Q: The target is DNA distortion polypeptide 3 from Enterobacterales, or possibly one domain of it, and the binder is a 94-residue minibinder.

Target sequence: MEFRVKEFINDKYTKAVNILKDNLKENYHVFYGVRLSEILFPASEYGSEAFFKEFESINSITLPLVIFDTQERKTVMVISLEDMLDLSLLCDEILEFFVISNFADLLKDERLVSLYK

Starting design: SKEDQEIYDKGMEQLEEAEEEVEYFNEEDGLSEEKLEEIEELLDQFVDDIEEIVDSGDSYSDKKQRLSKAYNNLDVQEFGIMREALKEKKAANQ

Predicted complex (target, then binder):
């Protein structure tokens, strides 16, 4: 079998990661490309039809930027550079999620800035 | 060469992005004349970096890496200046 290394993350998300890394308090780390099923689990009974539908929904979504609290070992916030309407509708009440339309917005959002040095 | 032209074109695209971000921030939040001068110096340095990288004897792969590092340094410093402006504005508003 033959494999080659591909570019993991594009220039725009690399820039966002660097801005966040430079400003976040030491206990907050940024991850890229986390599957939603790594963070959420269906509330329905395991093995039920509802469980499998819920799991398929969250397993089909990859989160762009995830801020992780290393002290509490919990996800704090999800940030996207693009509209993710399906994710917003699915998770709005469960996760702190928002879309940044400009990189300077990473410096101004009050919820995000509260995590900064 | 074709490879050198690609490096130059990418660097100039990155420069344009940095300039647009500064313009957007200045229109929305405002930058002092001192901070605009600091950013202009960073942009001028980045132009010099592009030219030095292109004219170097480095491999294409090494030129790409050097450009990426130079751009990251520009971004970090530019956004650092923007954050200082927001802090000063907040402090002035008591």
């Amino acid at each position: 079998m033959e494999f080659r290394v591909k570019e993991f993350i594009n220039d725009k998300y690399t820039k966002a990661v660097n801005i966040l890394k430079d400003n976040l308090k030491e206990n907050y780390h940024v991850f890229y490309g986390v599957r939603l099923s790594e963070i959420l689990f269906p509330a329905s009974e395991y093995g039920s039809e509802a469980f499998f539908k819920e799991f398929e929904s969250i397993n089909s979504i990859t989160l762009p930027l995830v801020i992780f609290d290393t002290q509490e070992r919990k996800t704090v916030m999800v940030i996207s550079l693009e509209d993710m309407l399906d994710l917003s509708l699915l998770c709005d009440e469960i996760l702190e999620f928002f879309v940044i339309s400009n990189f300077a917005d990473l410096l101004k959002d009050e919820r995000l800035v509260s995590l900064y040095k | 060469s074709k490879e050198d032209q690609e490096i130059y074109d990418k660097g100039m695209e990155q420069l344009e992005e940095a300039e647009e971000e500064v313009e957007y921030f200045n229109e929305e939040d405002g930058l002092s004349e001192e901070k605009l001068e600091e950013i202009e110096e960073l942009l001028d340095q980045f132009v010099d970096d592009i030219e030095e990288i292109v004219d170097s004897g480095d491999s294409y792969s090494d030129k790409k890496q050097r450009l990426s590092k130079a751009y990251n340094n520009l971004d970090v410093q530019e956004f650092g200046i923007m954050r200082e402006a927001l802090k000063e504005k907040k402090a002035a508003n008591q």

How does this design sit on the target?

A: All structures and outcomes here are computed, not measured, with each effect coming from a comparison of predicted interfaces. Binder helix 1 forms salt bridges from K10, E21 and D29 to target D11, K15 and K108, respectively. On binder helix 3, Y71 and D75 also meet target K15, F79 lies against target K15, I19, F103 and L107, and R83 reaches the end of the target chain.

Q: Binder E21 pairs with target K15. With E21->D, is binding tightened or loosened?

A: Greatly tightened, the predictions say, and this variant becomes the reference, the design that replacements build on. D21 keeps the salt bridge, while binder E17 gains one to target K12 and binder Y24 gains contacts with target A104 and D105. The shorter acid may let helix 1 settle closer.

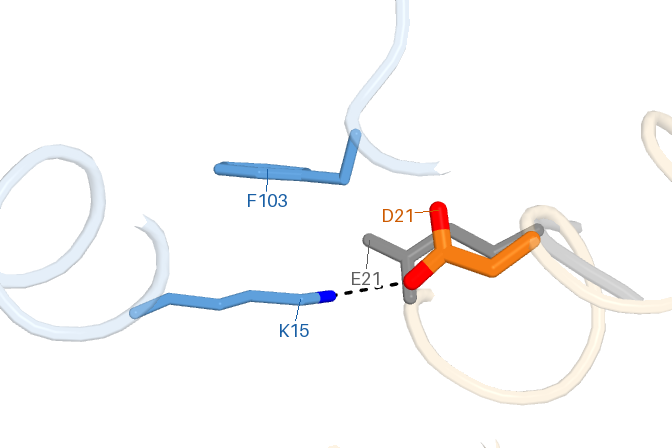
E21->D, with the old side chain in gray, the new one in orange, and target K15 and F103 in blue. In every panel, a dashed line is a polar contact in that particular model; the description keeps to bonds found in a majority of the models.

Q: In the reference, binder E28 on helix 1 pairs with target K108. Is the E28->Y variant a poorer binder?

A: Yes, it is predicted to be poorer, so E28 stays. Tyrosine finds no lasting partner, and binder Y24 loses its hydrogen bond to target D105, as binder F25 does its packing against target A104. Swapping the charge for a ring probably unsettles this stretch.

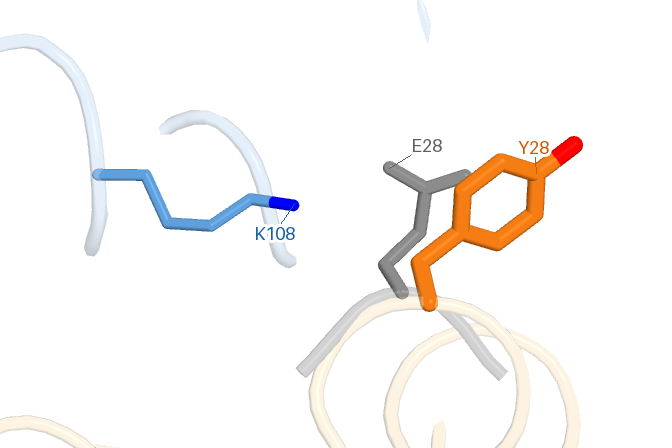
E28->Y beside target K108.

Q: Binder D75 on helix 3 lies against target K15 and forms a salt bridge with it. Would D75->N tighten or loosen the grip?

A: Tighten it, in the model, and this becomes the reference. N75 keeps the packing without the bridge. Binder N72 and R83 gain packing against target N18 and L107, though binder Y24 loses its bond to target D105. With binder D21 already pairing with the lysine, a second acid may not repay the cost of shedding its water.

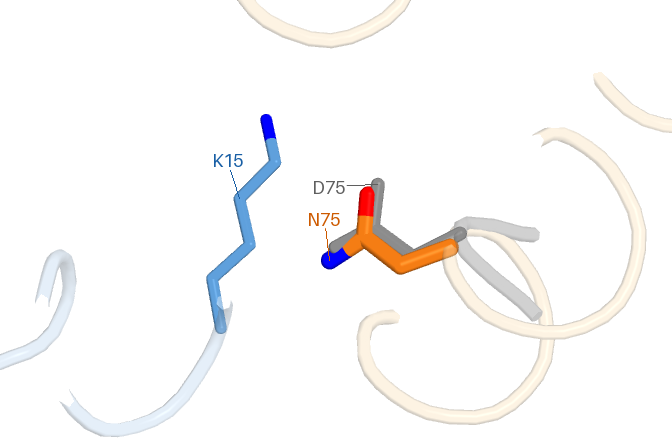
D75->N beside target K15.

Q: Binder L86 on helix 3 rests against target L107 and K108. Is binding impaired by L86->H?

A: No, predicted binding is preserved, and the reference keeps L86. Histidine touches target L107 and hydrogen-bonds to its backbone. Gains and losses may cancel, as new hydrogen bonds appear while binder D29 loses its bridge to target K108.

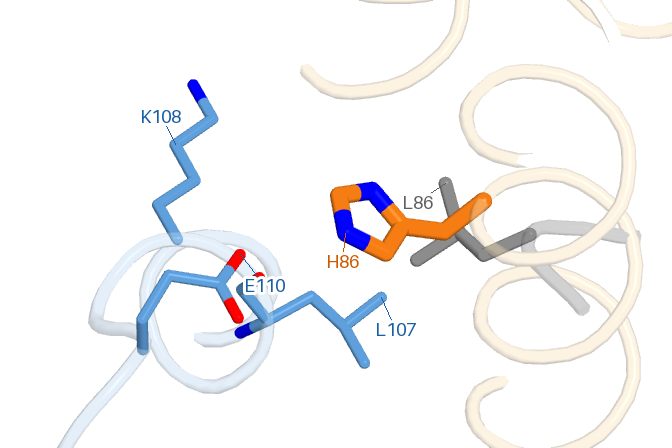
L86->H with target L107, K108 and E110.

Q: Binder E17 on helix 1 pairs with target K12. How does E17->D affect recognition of the target?

A: Modelled recognition looks essentially the same, so E17 stays. The shorter aspartate makes no lasting contact, which suggests this salt bridge contributes little.

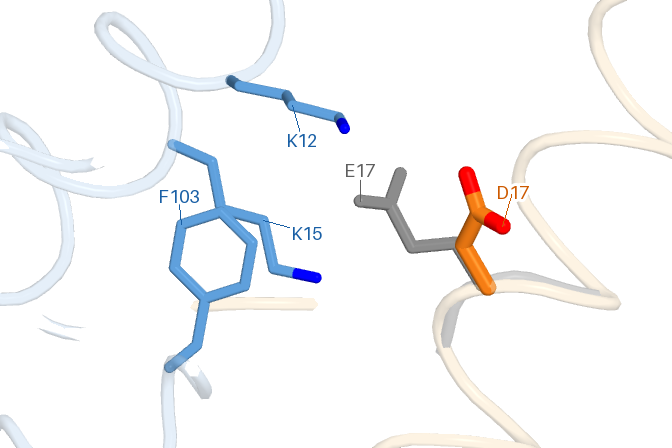
E17->D with target K12, K15 and F103.

Q: Binder R83 hydrogen-bonds to target N23 and the backbone of target K117, and lies against target L107 and Y116. Describe the change in predicted affinity from R83->H.

A: Predicted affinity falls sharply, and R83 is retained. Histidine holds on to target N23 and L107 but loses target Y116 and K117. It probably lacks the reach to secure the end of the target chain.

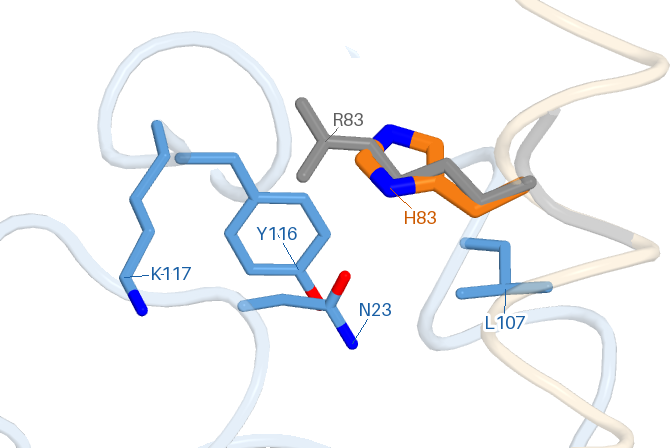
R83->H among target N23, L107, Y116 and K117.

Q: Binder K10 pairs with target D11. With K10->G, is binding tightened or loosened?

A: Seemingly neither, by prediction, and K10 stays. Glycine gives up the salt bridge, which may be worth little because water competes for both charges.

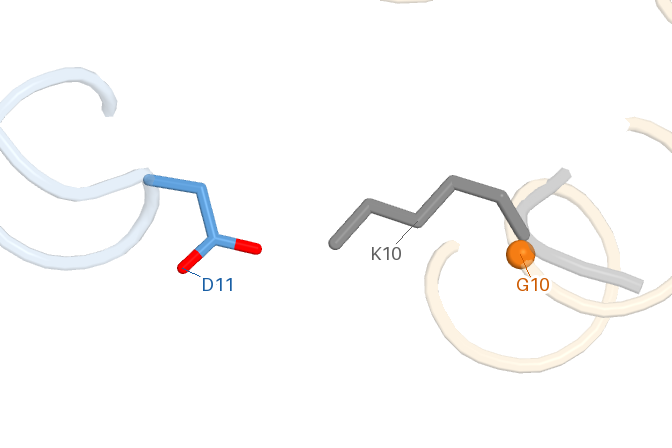
K10->G beside target D11.

Q: Binder V76 on helix 3 touches target D22. Is the V76->L variant a poorer binder than the reference?

A: No, it is predicted to bind better and becomes the reference. Leucine touches target N18 as well as D22. It may fill the space more fully, and it also generally suits a helix better than valine does.

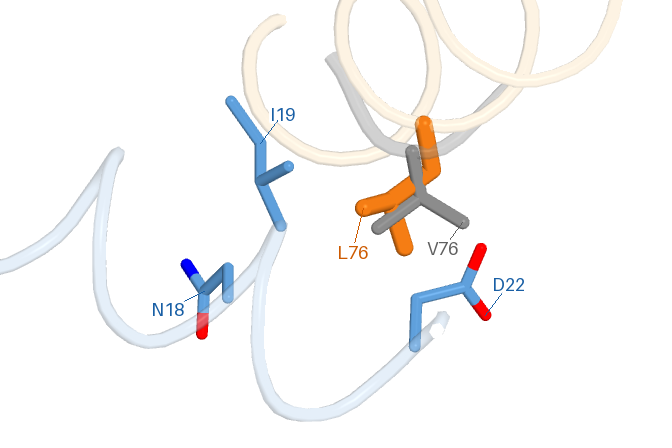
V76->L with target N18, I19 and D22.

Q: Binder Y24 on helix 1 now hydrogen-bonds to target N102 and D105 and lies against target N102 and A104. Would Y24->Q tighten or loosen the grip?

A: Neither is expected, so Y24 stays. Glutamine keeps only the packing against target N102. A salt bridge from binder E28 to target K108 appears and may compensate.

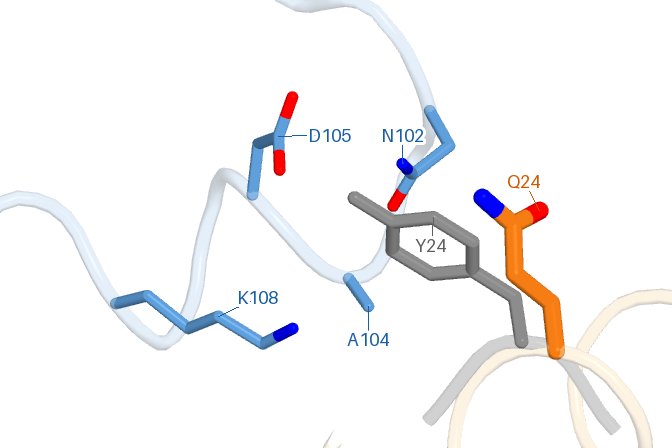
Y24->Q with target N102, A104, D105 and K108.

Q: Binder S1 sits in a loop with no lasting target contact. Is binding impaired by S1->G?

A: No, it is preserved in the model, and S1 stays. Glycine makes no lasting contact either, as fits a position away from the interface.

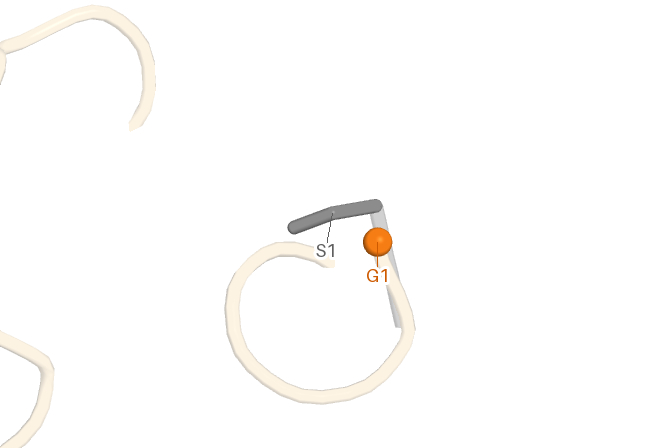
S1->G, with no target residue close enough to draw.

Q: Binder Y71 hydrogen-bonds to target K15. Could you explain what Y71->K does to recognition?

A: Predicted recognition is about the same, and the reference stands. Lysine pairs with target D11 instead, while binder K10 loses that partner, so one bridge seems simply to displace another.

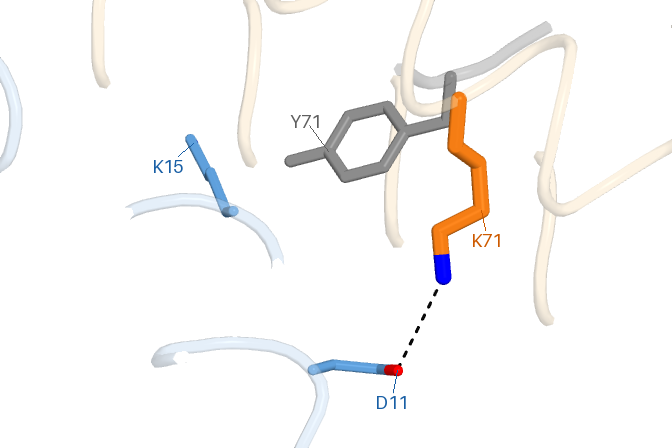
Y71->K with target D11 and K15.

Q: Binder Y24 contacts target N102, A104 and D105. What happens to predicted affinity with Y24->E?

A: Predicted affinity holds steady, and Y24 remains. Glutamate touches and hydrogen-bonds to target N102, and binder E28 again pairs with target K108. Taken with the glutamine variant, this suggests the ring is dispensable.

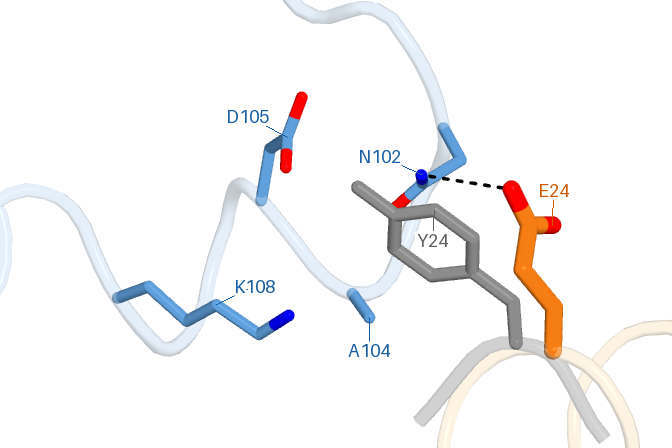
Y24->E with target N102, A104, D105 and K108.

Q: Binder N75 rests against target K15. With N75->D, is binding tightened or loosened?

A: Loosened, going by the prediction, so N75 stays. Aspartate keeps the packing and restores the salt bridge, so the contacts alone do not explain the loss. The neutral amide comes out ahead in both directions, consistent with a cost to placing a charge here.

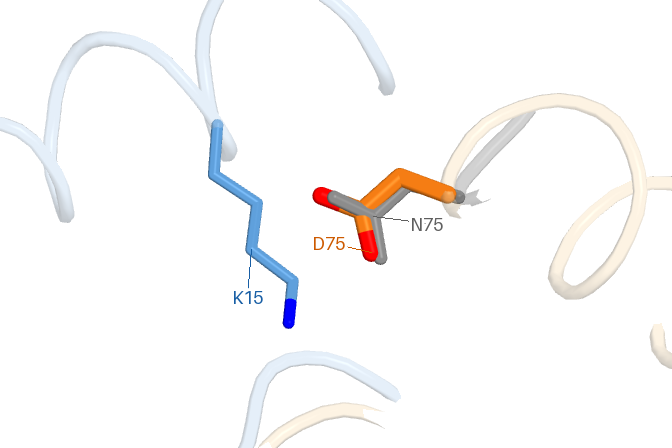
N75->D beside target K15.

Q: Binder M82 on helix 3 leans on target L107. Is the M82->Q variant a poorer binder?

A: No, it is computed to be equivalent, and M82 stays. Glutamine only grazes target A104 and L107. Small shifts may make up for this, such as binder L76 reaching target I19.

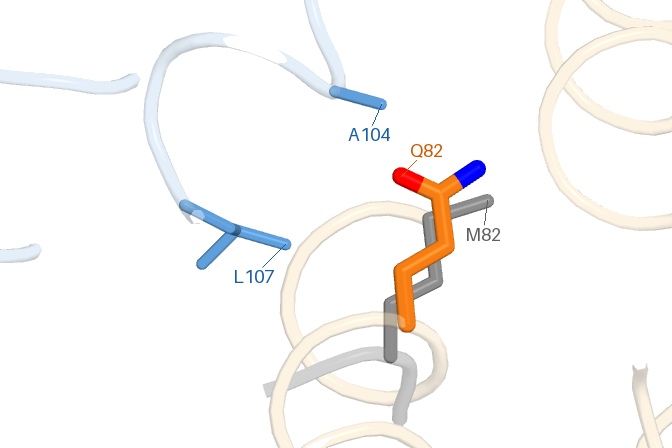
M82->Q with target A104 and L107.

Q: Binder K87 on helix 3 has no regular partner on the target. Would K87->W tighten or loosen the grip?

A: Likely neither, the model suggests, so K87 stays. Tryptophan just brushes target K117, apparently finding too little surface to make use of its large ring.

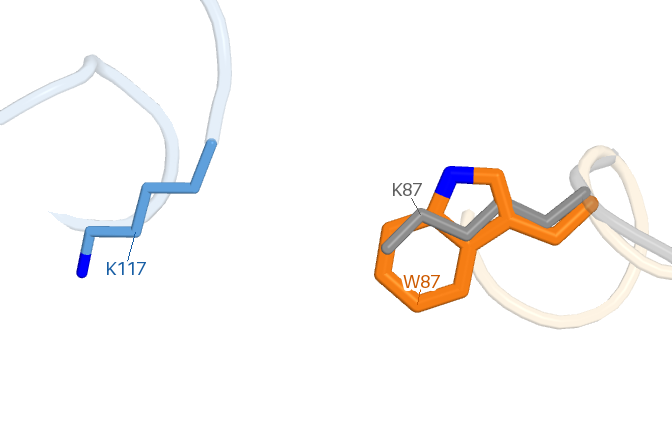
K87->W near target K117.

Q: Binder K10 still pairs with target D11. Is binding impaired by K10->N?

A: No, predicted binding is preserved, and the reference is unchanged. Like glycine, asparagine drops the contact, again suggesting that this bridge is optional.

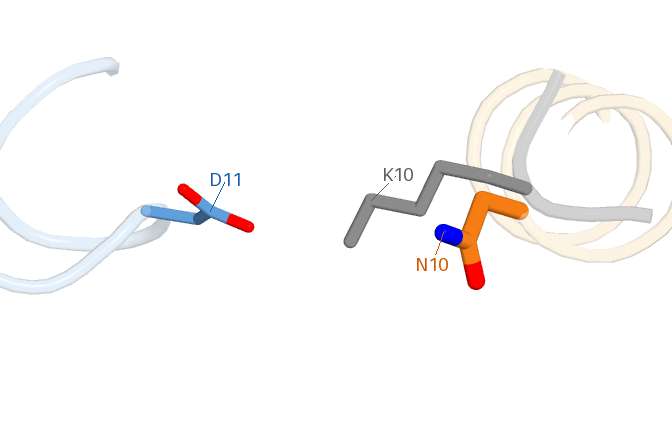
K10->N beside target D11.

Q: Binder D29 forms a salt bridge with target K108. How does recognition respond to D29->N?

A: It looks much the same in the predictions, and D29 stays. Asparagine touches and hydrogen-bonds to that lysine, while binder E28 takes over the salt bridge, probably covering for the lost charge.

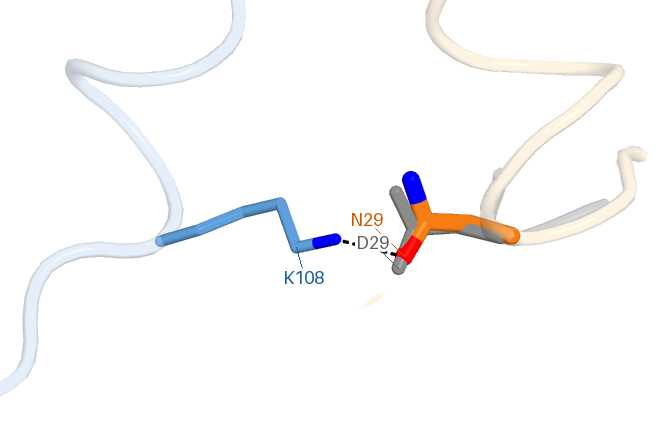
D29->N beside target K108.

Q: Binder L76 lies against target N18 and D22. Describe the change in predicted affinity from L76->F.

A: Predicted affinity stays level, and L76 is kept. Phenylalanine touches only target D22, while helix 1 gains some packing. Contact with target N18 therefore seems optional, and a size beyond valine's may matter more.

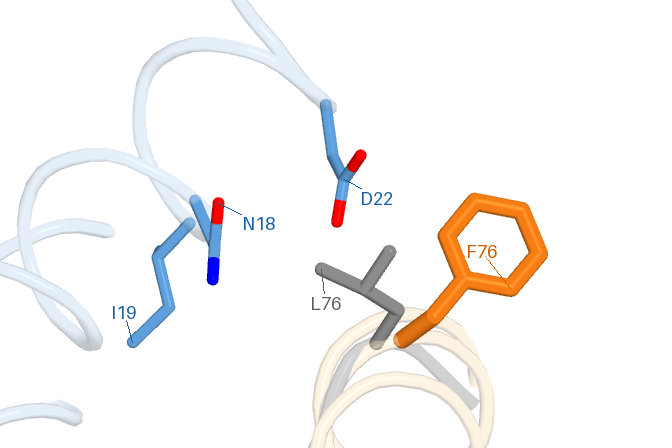
L76->F with target N18, I19 and D22.

Q: Binder D21 pairs with target K15. With D21->F, is binding tightened or loosened?

A: Loosened, as modelled, so D21 stays. The ring settles against target F103 and A104, but the salt bridge disappears, as does the hydrogen bond from binder Y71 to target K15. The new packing apparently cannot stand in for a short acid.

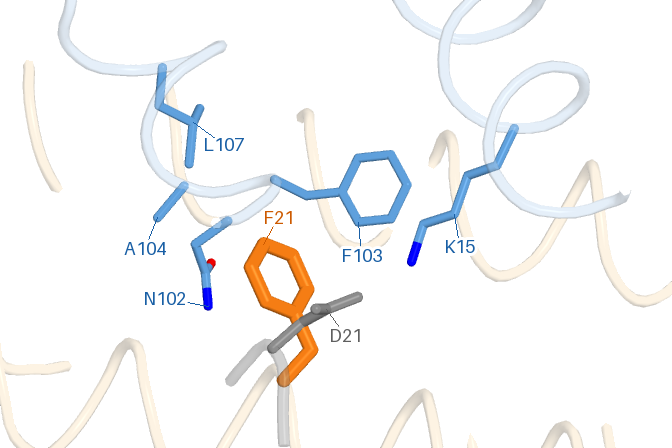
D21->F among target K15, N102, F103, A104 and L107.

Q: Which design comes out best overall?

A: The one carrying E21->D/D75->N/V76->L. It is predicted to bind far better than the start, and its interface is modelled with confidence.

Final design: SKEDQEIYDKGMEQLEEAEEDVEYFNEEDGLSEEKLEEIEELLDQFVDDIEEIVDSGDSYSDKKQRLSKAYNNLNLQEFGIMREALKEKKAANQ

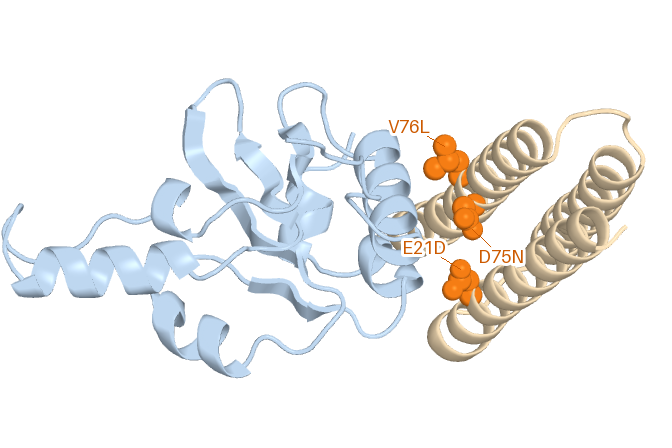
The final complex, with the target in pale blue, the binder in pale orange and the replaced side chains as orange spheres.

Q: What does this target want from a binder?

A: Around target K15, the predictions favor a short acid at binder position 21 and a neutral amide at 75. They favor leucine or phenylalanine over valine at binder position 76, beside target D22, and arginine at 83 to span target N23, L107, Y116 and K117. Binder F79 covers the hydrophobic patch of target I19, F103, A104 and L107, though no variant tests it. Binder positions 10, 17, 24, 29, 71, 82 and 86 contact the target but tolerate the replacements tried.

In the binder, the predictions argue against glutamate or phenylalanine at 21, tyrosine for the acid at 28, aspartate at 75 and histidine at 83. They also favor judging each salt bridge in its setting, since several are dispensable and position 75 does better without one.